# Fitting a minibinder to a cupin's β-sheet

An exposed β-sheet poses a mixed chemical problem. Its edge offers backbone hydrogen bonds, its face carries nonpolar side chains, and the charged residues around it are costly to bury without a partner. The target here, a mannose-6-phosphate isomerase-like protein of the cupin superfamily from Alphaproteobacteria, presents such a site.

Target sequence: MRLLLALAGGSLAHFELPAGAVSHAVTHRTVEELWYVVAGAARLWRRAGSEERIEPLAPGTAVTIPLGTAFQFRAEGDEPFAFVAVTMPPWPGADEAVAVEGPWTATVSAGR

Starting sequence of the 93-residue minibinder: GRSSVTMSVTQQGKFITVRVNVELDADNLEEQIRRVVEDLAEFFEEFREIAEEEPESEEERERRRERRRRAFLRLALAIALLAQLIRRLREAS

Here is the predicted structure of the unmutated complex.
Amino acid sequence: MRLLLALAGGSLAHFELPAGAVSHAVTHRTVEELWYVVAGAARLWRRAGSEERIEPLAPGTAVTIPLGTAFQFRAEGDEPFAFVAVTMPPWPGADEAVAVEGPWTATVSAGR
Amino acid sequence: GRSSVTMSVTQQGKFITVRVNVELDADNLEEQIRRVVEDLAEFFEEFREIAEEEPESEEERERRRERRRRAFLRLALAIALLAQLIRRLREAS
Repeated sequence: MRLLLALAGGSLAHFELPAGAVSHAVTHRTVEELWYVVAGAARLWRRAGSEERIEPLAPGTAVTIPLGTAFQFRAEGDEPFAFVAVTMPPWPGADEAVAVEGPWTATVSAGR
Repeated sequence: GRSSVTMSVTQQGKFITVRVNVELDADNLEEQIRRVVEDLAEFFEEFREIAEEEPESEEERERRRERRRRAFLRLALAIALLAQLIRRLREAS
């Protein structure tokens, strides 16, 4: 994750997964997010209480990650998957993400 | 030039998904980027205000849900515009 901008009410960041990679499954302690996909394709798993979805992502797709949502994503196809994320309130640092169980085995070693 | 924007919105419970299509044919890319960044600060403040509300009736909860949904749509559009404007600026240089 690359933090691009921080304002009083939120942060803007860029995130990228290598082609075929699978993120850690996490939930966030304090922030909610909106993602806008800029490159590649992925599948996104989200779970909040009894609500659970797996949804395809492609460039031009925006999705919400409400506070308390467990989520995990996996890049599909031959290209890296990339999105811009807004966090509200601003991203507070490395302790924000908390590991949870998700539907896929993560292939990355750190971060989201 | 003229720009066009289309949005297709799906909501299931608290999860919102938007398909945003932005076609820019715009002059003054740097000025438009500045405006979008300024608008982000206002959107963040509006979003924070909505999140801090404590609705006390079903009618108030429904109004809050609709305002929150509209705020997310405006934010998605702002981010989509920013991404496209930056791409166009890089291509022009």

All structures and changes in binding described here come from computation, not measurement.

The binder's strand 2 pairs with the target's edge at G60, A62 and T64. Its helices 1 and 2 cover a face that includes target L34, Y36, V86 and M88. Each variant mutates the binder and is compared with the parent, the best design so far.

## F to V at position 15, F to L at position 44

This variant is predicted to bind worse. In strand 2, binder F15 lies against target R46, R47, A48, E51, R53, P66 and T69, whereas valine reaches only R46 and P66. In helix 1, leucine keeps most contacts of binder F44 but loses target V86. Reduced packing is a likely cause, though either mutation could be responsible. The parent stays.

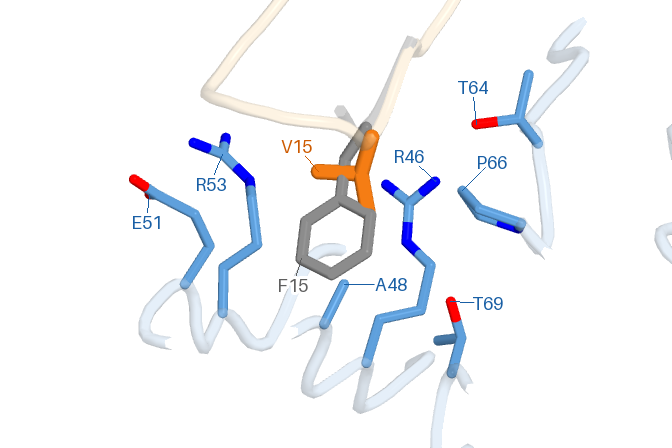
F to V at position 15, with the old side chain gray, the new one orange, and target residues including R46, R53 and P66 blue. Each close-up shows one of several predicted models, with close polar atoms joined by dashes; some don't hold up in repeat predictions, and the text doesn't count them.

## V to I at position 18

The variant ranks higher and becomes the parent. Either residue in this strand 2 position pairs with target A62 through its backbone, but binder I79 now also touches target L34. Isoleucine keeps the β-branching that suits a strand, and its extra carbon may adjust how the neighboring helix sits.

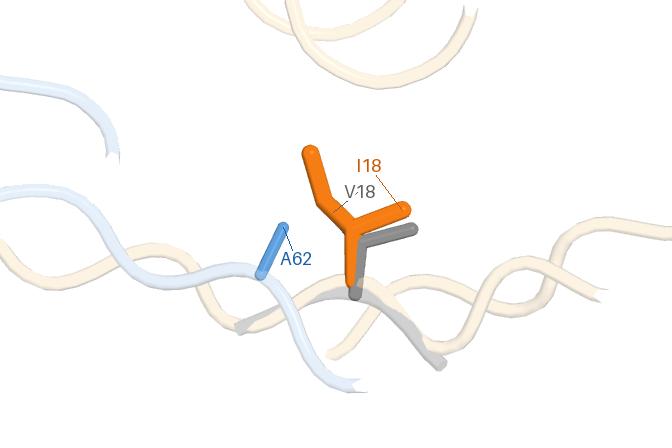
V to I at position 18, beside target A62.

## F to Y at position 15, I to L at position 16, R to K at position 19, I to L at position 79

Predicted binding is essentially unchanged, so the parent is kept. Binder Y15 preserves most of the ring's packing and adds a hydrogen bond to the backbone of target A48, while binder L16 still pairs with target T64. Binder K19 loses arginine's hydrogen bond to the backbone of target P59. In helix 2, binder L79 trades target V84 for A85. These conservative mutations may each be neutral, or their effects may cancel.

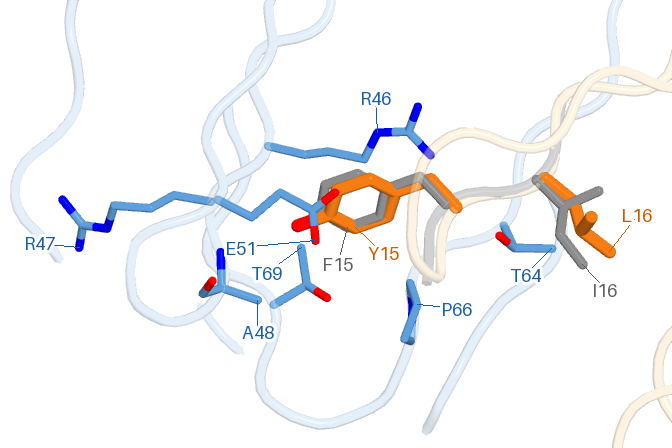
F to Y at position 15 and I to L at position 16, with target R46, A48, T64 and P66.

## L to Y at position 40, A to L at position 76

This pair ranks far lower and is dropped. In the parent, binder L40 in helix 1 only grazes target L7, and binder A76 in helix 2 lightly meets target L34 and A62. The larger replacements may cause crowding, but there is no reliable model of the complex to show it.

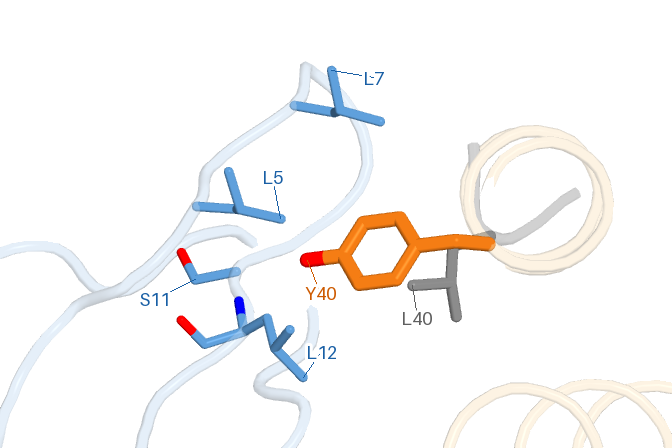
L to Y at position 40, with target L5, L7, S11 and L12.

## I to Y at position 18, R to Y at position 68, L to V at position 75, A to F at position 80

Much worse binding is predicted, and the parent stands. The variant cannot be placed on the target with confidence. It removes the charge that binder R68 pairs with target E32, shortens binder L75 over target L34 and M88, and introduces rings near target A62 and Y36. Any of these could contribute.

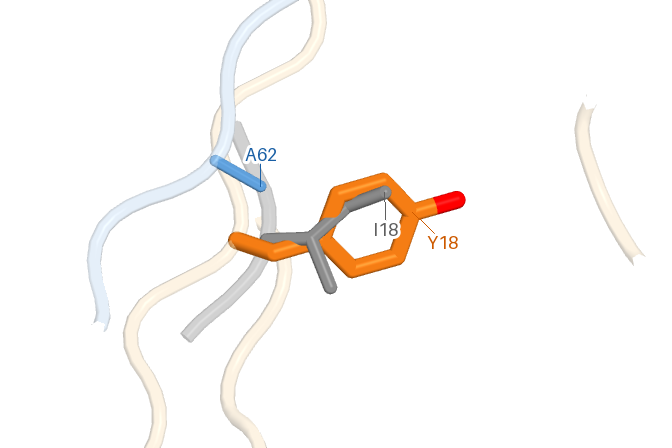
I to Y at position 18, beside target A62.

## F to T at position 15, R to K at position 19

The result ranks lower and is set aside. Binder T15 hydrogen-bonds to target R53, but its packing shrinks to target R46 and P66, as valine's does. Binder K19 again makes only glancing contact. Because that lysine also appears in a variant level with the parent, the missing ring is the likelier cause.

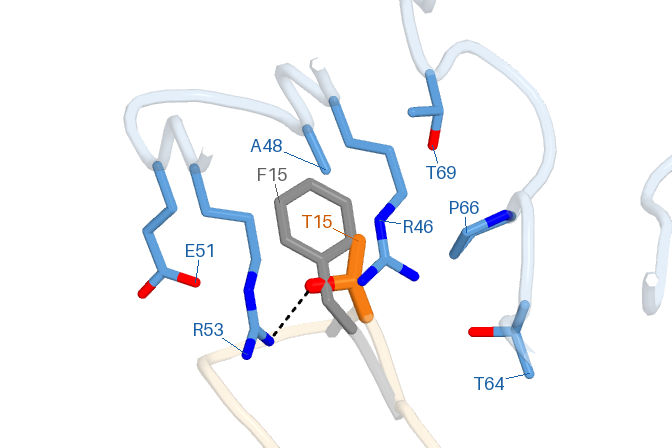
F to T at position 15, among target R46, E51, R53 and P66.

## I to N at position 16, A to F at position 76

This variant is predicted to bind far worse and is not kept. Binder I16 packs against target T64 as well as pairing with its backbone. Asparagine is a poorer strand former, and phenylalanine may not fit near target L34. Both ideas are tentative, since the bound arrangement is uncertain.

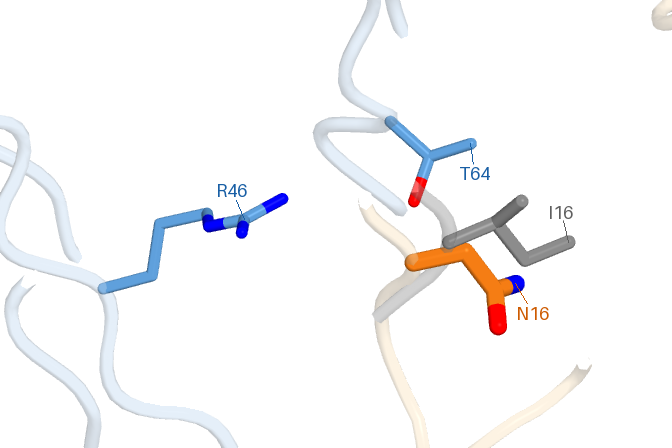
I to N at position 16, with target R46 and T64.

## F to M at position 44

On its own, this mutation ranks lower, leaving the parent in place. Methionine touches the same target residues as phenylalanine: L7, G9, G10, V86 and M88. The contacts therefore do not explain the loss, although a flexible chain generally costs more to immobilize than a ring.

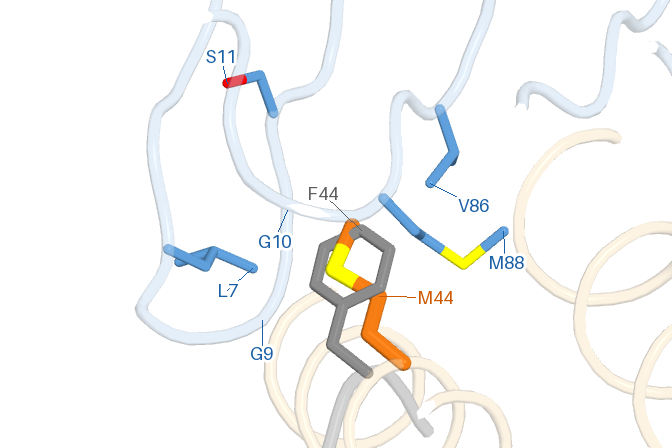
F to M at position 44, with target L7, G9, G10, V86 and M88.

## I to E at position 16, F to D at position 44

The variant ranks far below the parent and is discarded. No dependable bound structure emerges. Carboxylates replace nonpolar groups that lie against target T64 and the patch around target L7 and V86, so the cost of stripping water from these charges is a plausible reason.

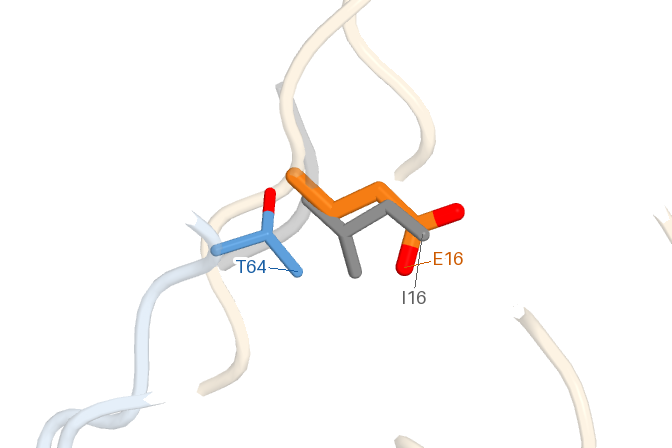
I to E at position 16, beside target T64.

## I to V at position 18, R to E at position 69, R to K at position 87, R to E at position 90

Predicted binding is much worse, and none of these mutations is retained. Binder V18 still pairs with target A62, but binder I79 loses target L34, reversing the earlier gain. The helix 2 positions 69, 87 and 90 make no lasting target contact before or after. The shift toward negative charge may matter, but the contacts leave the size of the drop unexplained.

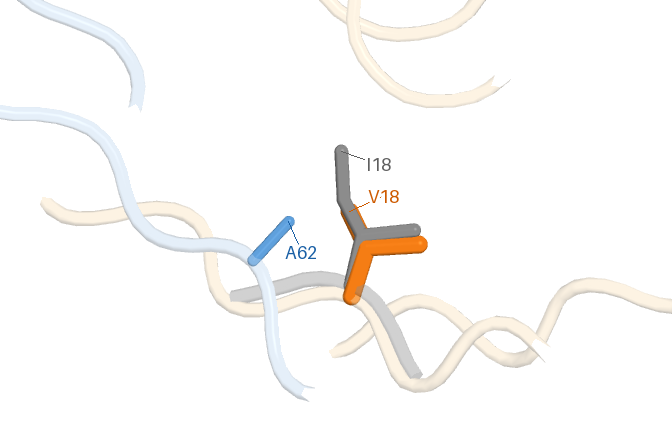
I to V at position 18, beside target A62.

## Q to H at position 12, I to L at position 16, F to M at position 44, L to G at position 75

This combination is predicted to bind better and becomes the parent. In strand 1, binder H12 keeps glutamine's contacts with target R53. Binder L16 adds a backbone hydrogen bond to target R46. Binder M44 gives up target M88, and binder G75 loses nearly all of leucine's packing against target L34 and M88.

Binder F43 now covers those same L34 and M88 side chains, suggesting that removing bulk lets its ring reach the sheet. No single mutation can take the credit, and methionine at position 44 ranks lower when tried alone.

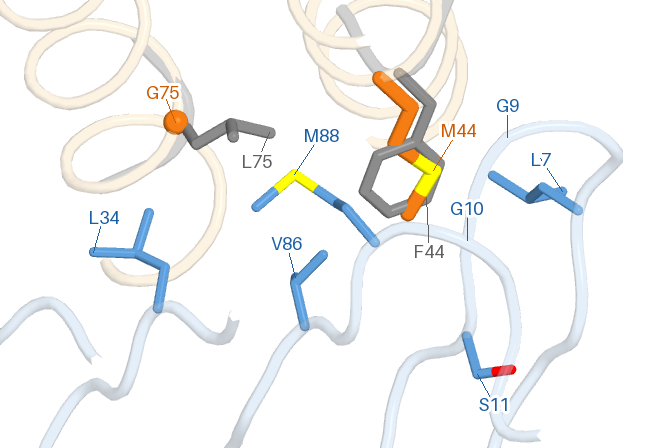
F to M at position 44 and L to G at position 75, with target L7, L34, V86 and M88.

## F to Y at position 43, A to L at position 80

The pair ranks far lower, so the parent remains. Tyrosine would bring a hydroxyl toward the nonpolar target L34 and M88, and leucine adds bulk where binder A80 already meets target Y36. Without a trustworthy bound model, neither explanation can be checked.

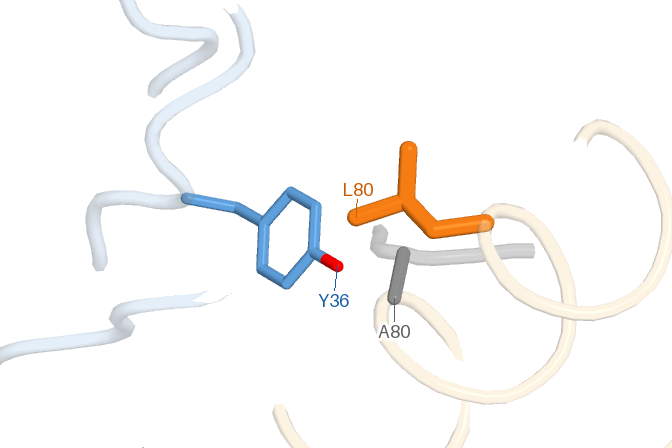
A to L at position 80, beside target Y36.

## A to R at position 51, A to V at position 83

Better binding is predicted, and both mutations carry forward. In helix 1, binder A51 has no stable target contact, but arginine forms a salt bridge with target E32 and hydrogen-bonds to the backbone of target T30 and M88. In helix 2, valine extends alanine's packing from target Y36 to V38 and V84. Nearby, binder Q84 gains a hydrogen bond to target Y36, and binder R87 to the backbone of target V38.

Each mutation seems to suit its surroundings, with a positive charge beside an acid and a nonpolar group on a nonpolar patch. Their separate contributions are unknown.

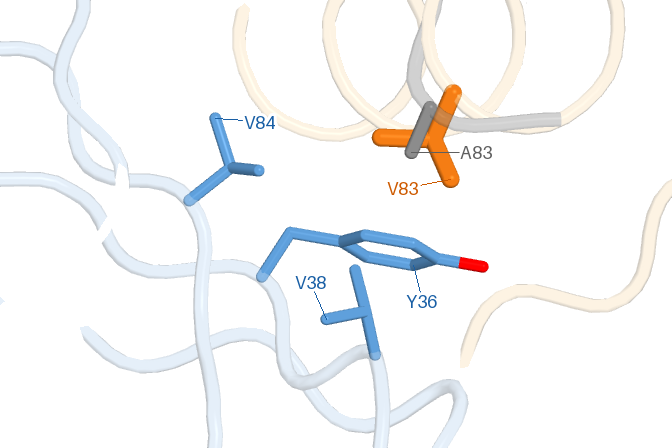
A to V at position 83, with target Y36, V38 and V84.

## H to D at position 12, L to Y at position 16, F to M at position 47, I to V at position 79

This variant ranks much lower and is dropped. Binder D12 loses target R53, and binder Y16 no longer pairs with target T64. In helix 1, binder M47 keeps target M88 but loses E32, while binder V79 in helix 2 retains only target Y36. The salt bridge from binder R51 also disappears. The loss probably reflects damage to both strand pairing and helix packing.

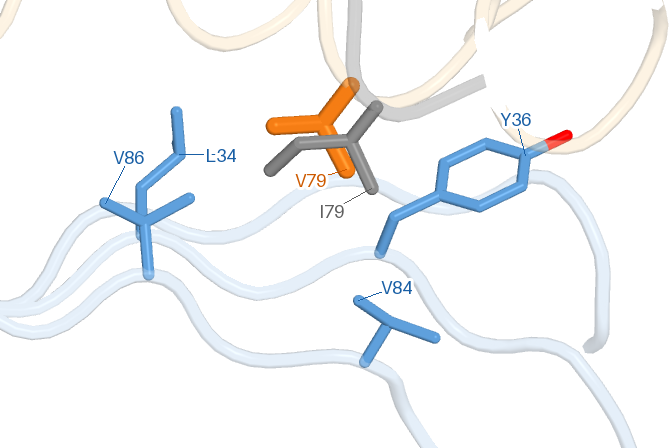
I to V at position 79, with target L34, Y36, V84 and V86.

## G to H at position 13, I to Q at position 18, R to H at position 68, A to V at position 80

The prediction is for far worse binding, and the parent is unchanged. Binder G13 sits in a loop that brushes target E51, where histidine may restrict the turn. The other mutations put a polar residue in the strand beside target A62, remove an arginine partner of target E32, and add bulk against target Y36. The variant's placement is too uncertain to separate these effects.

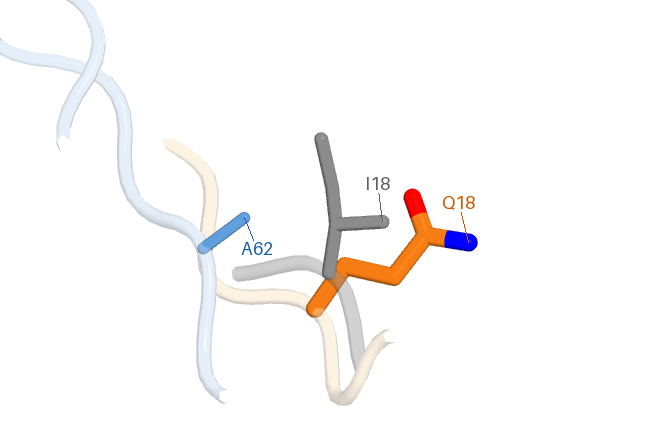
I to Q at position 18, beside target A62.

## R to K at position 90

The variant ranks about level with the parent, which is kept. Neither side chain at this helix 2 position consistently reaches the target, and the positive charge is conserved, which fits the lack of change.

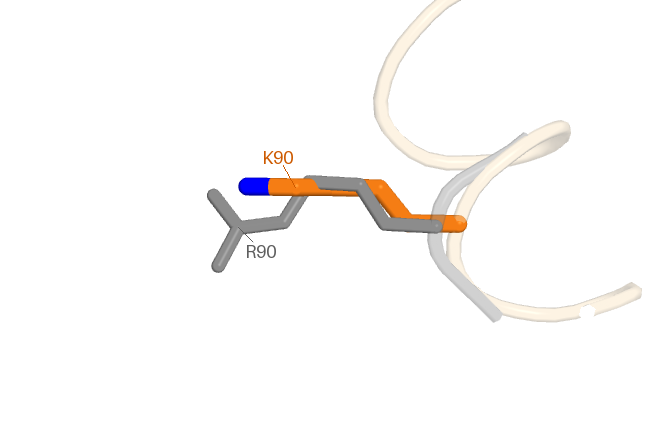
R to K at position 90, with no target residue close enough to be drawn.

## The final design

The best design is predicted to bind far better than the start, and its interface is modelled with confidence. It carries Q to H at position 12, I to L at 16, V to I at 18, F to M at 44, A to R at 51, L to G at 75 and A to V at 83.

Final sequence: GRSSVTMSVTQHGKFLTIRVNVELDADNLEEQIRRVVEDLAEFMEEFREIREEEPESEEERERRRERRRRAFLRGALAIALLVQLIRRLREAS

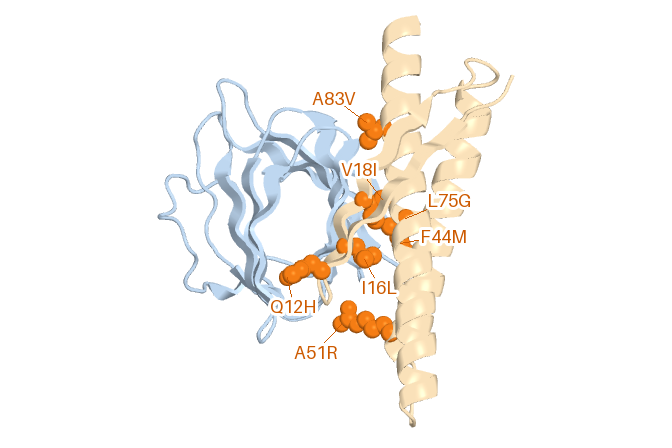
The whole final complex, with the target pale blue, the binder pale orange, and side chains that differ from the start as orange spheres.

## What this target wants from a binder

Along the sheet's edge, the predictions favor a strand paired with target G60, A62 and T64. The preferred binder residues are an aromatic at position 15, leucine or isoleucine at 16, and isoleucine at 18, the only gain isolated by a single mutation.

Across the face, they favor nonpolar binder residues at 43, 44, 47, 72, 79 and 83, covering target L7, L34, Y36, V84, V86 and M88. Glycine at binder position 75 works in a combination where binder F43 takes over the packing. At the rim, binder arginines at 51 and 68 complement target E32.

The predictions disfavor small side chains at binder position 15, polar or bulky aromatic ones at 16 and 18, a negative charge at 44, and replacements larger than alanine at 76 and 80. These warnings come from variants with several mutations, so each is an inference about its position.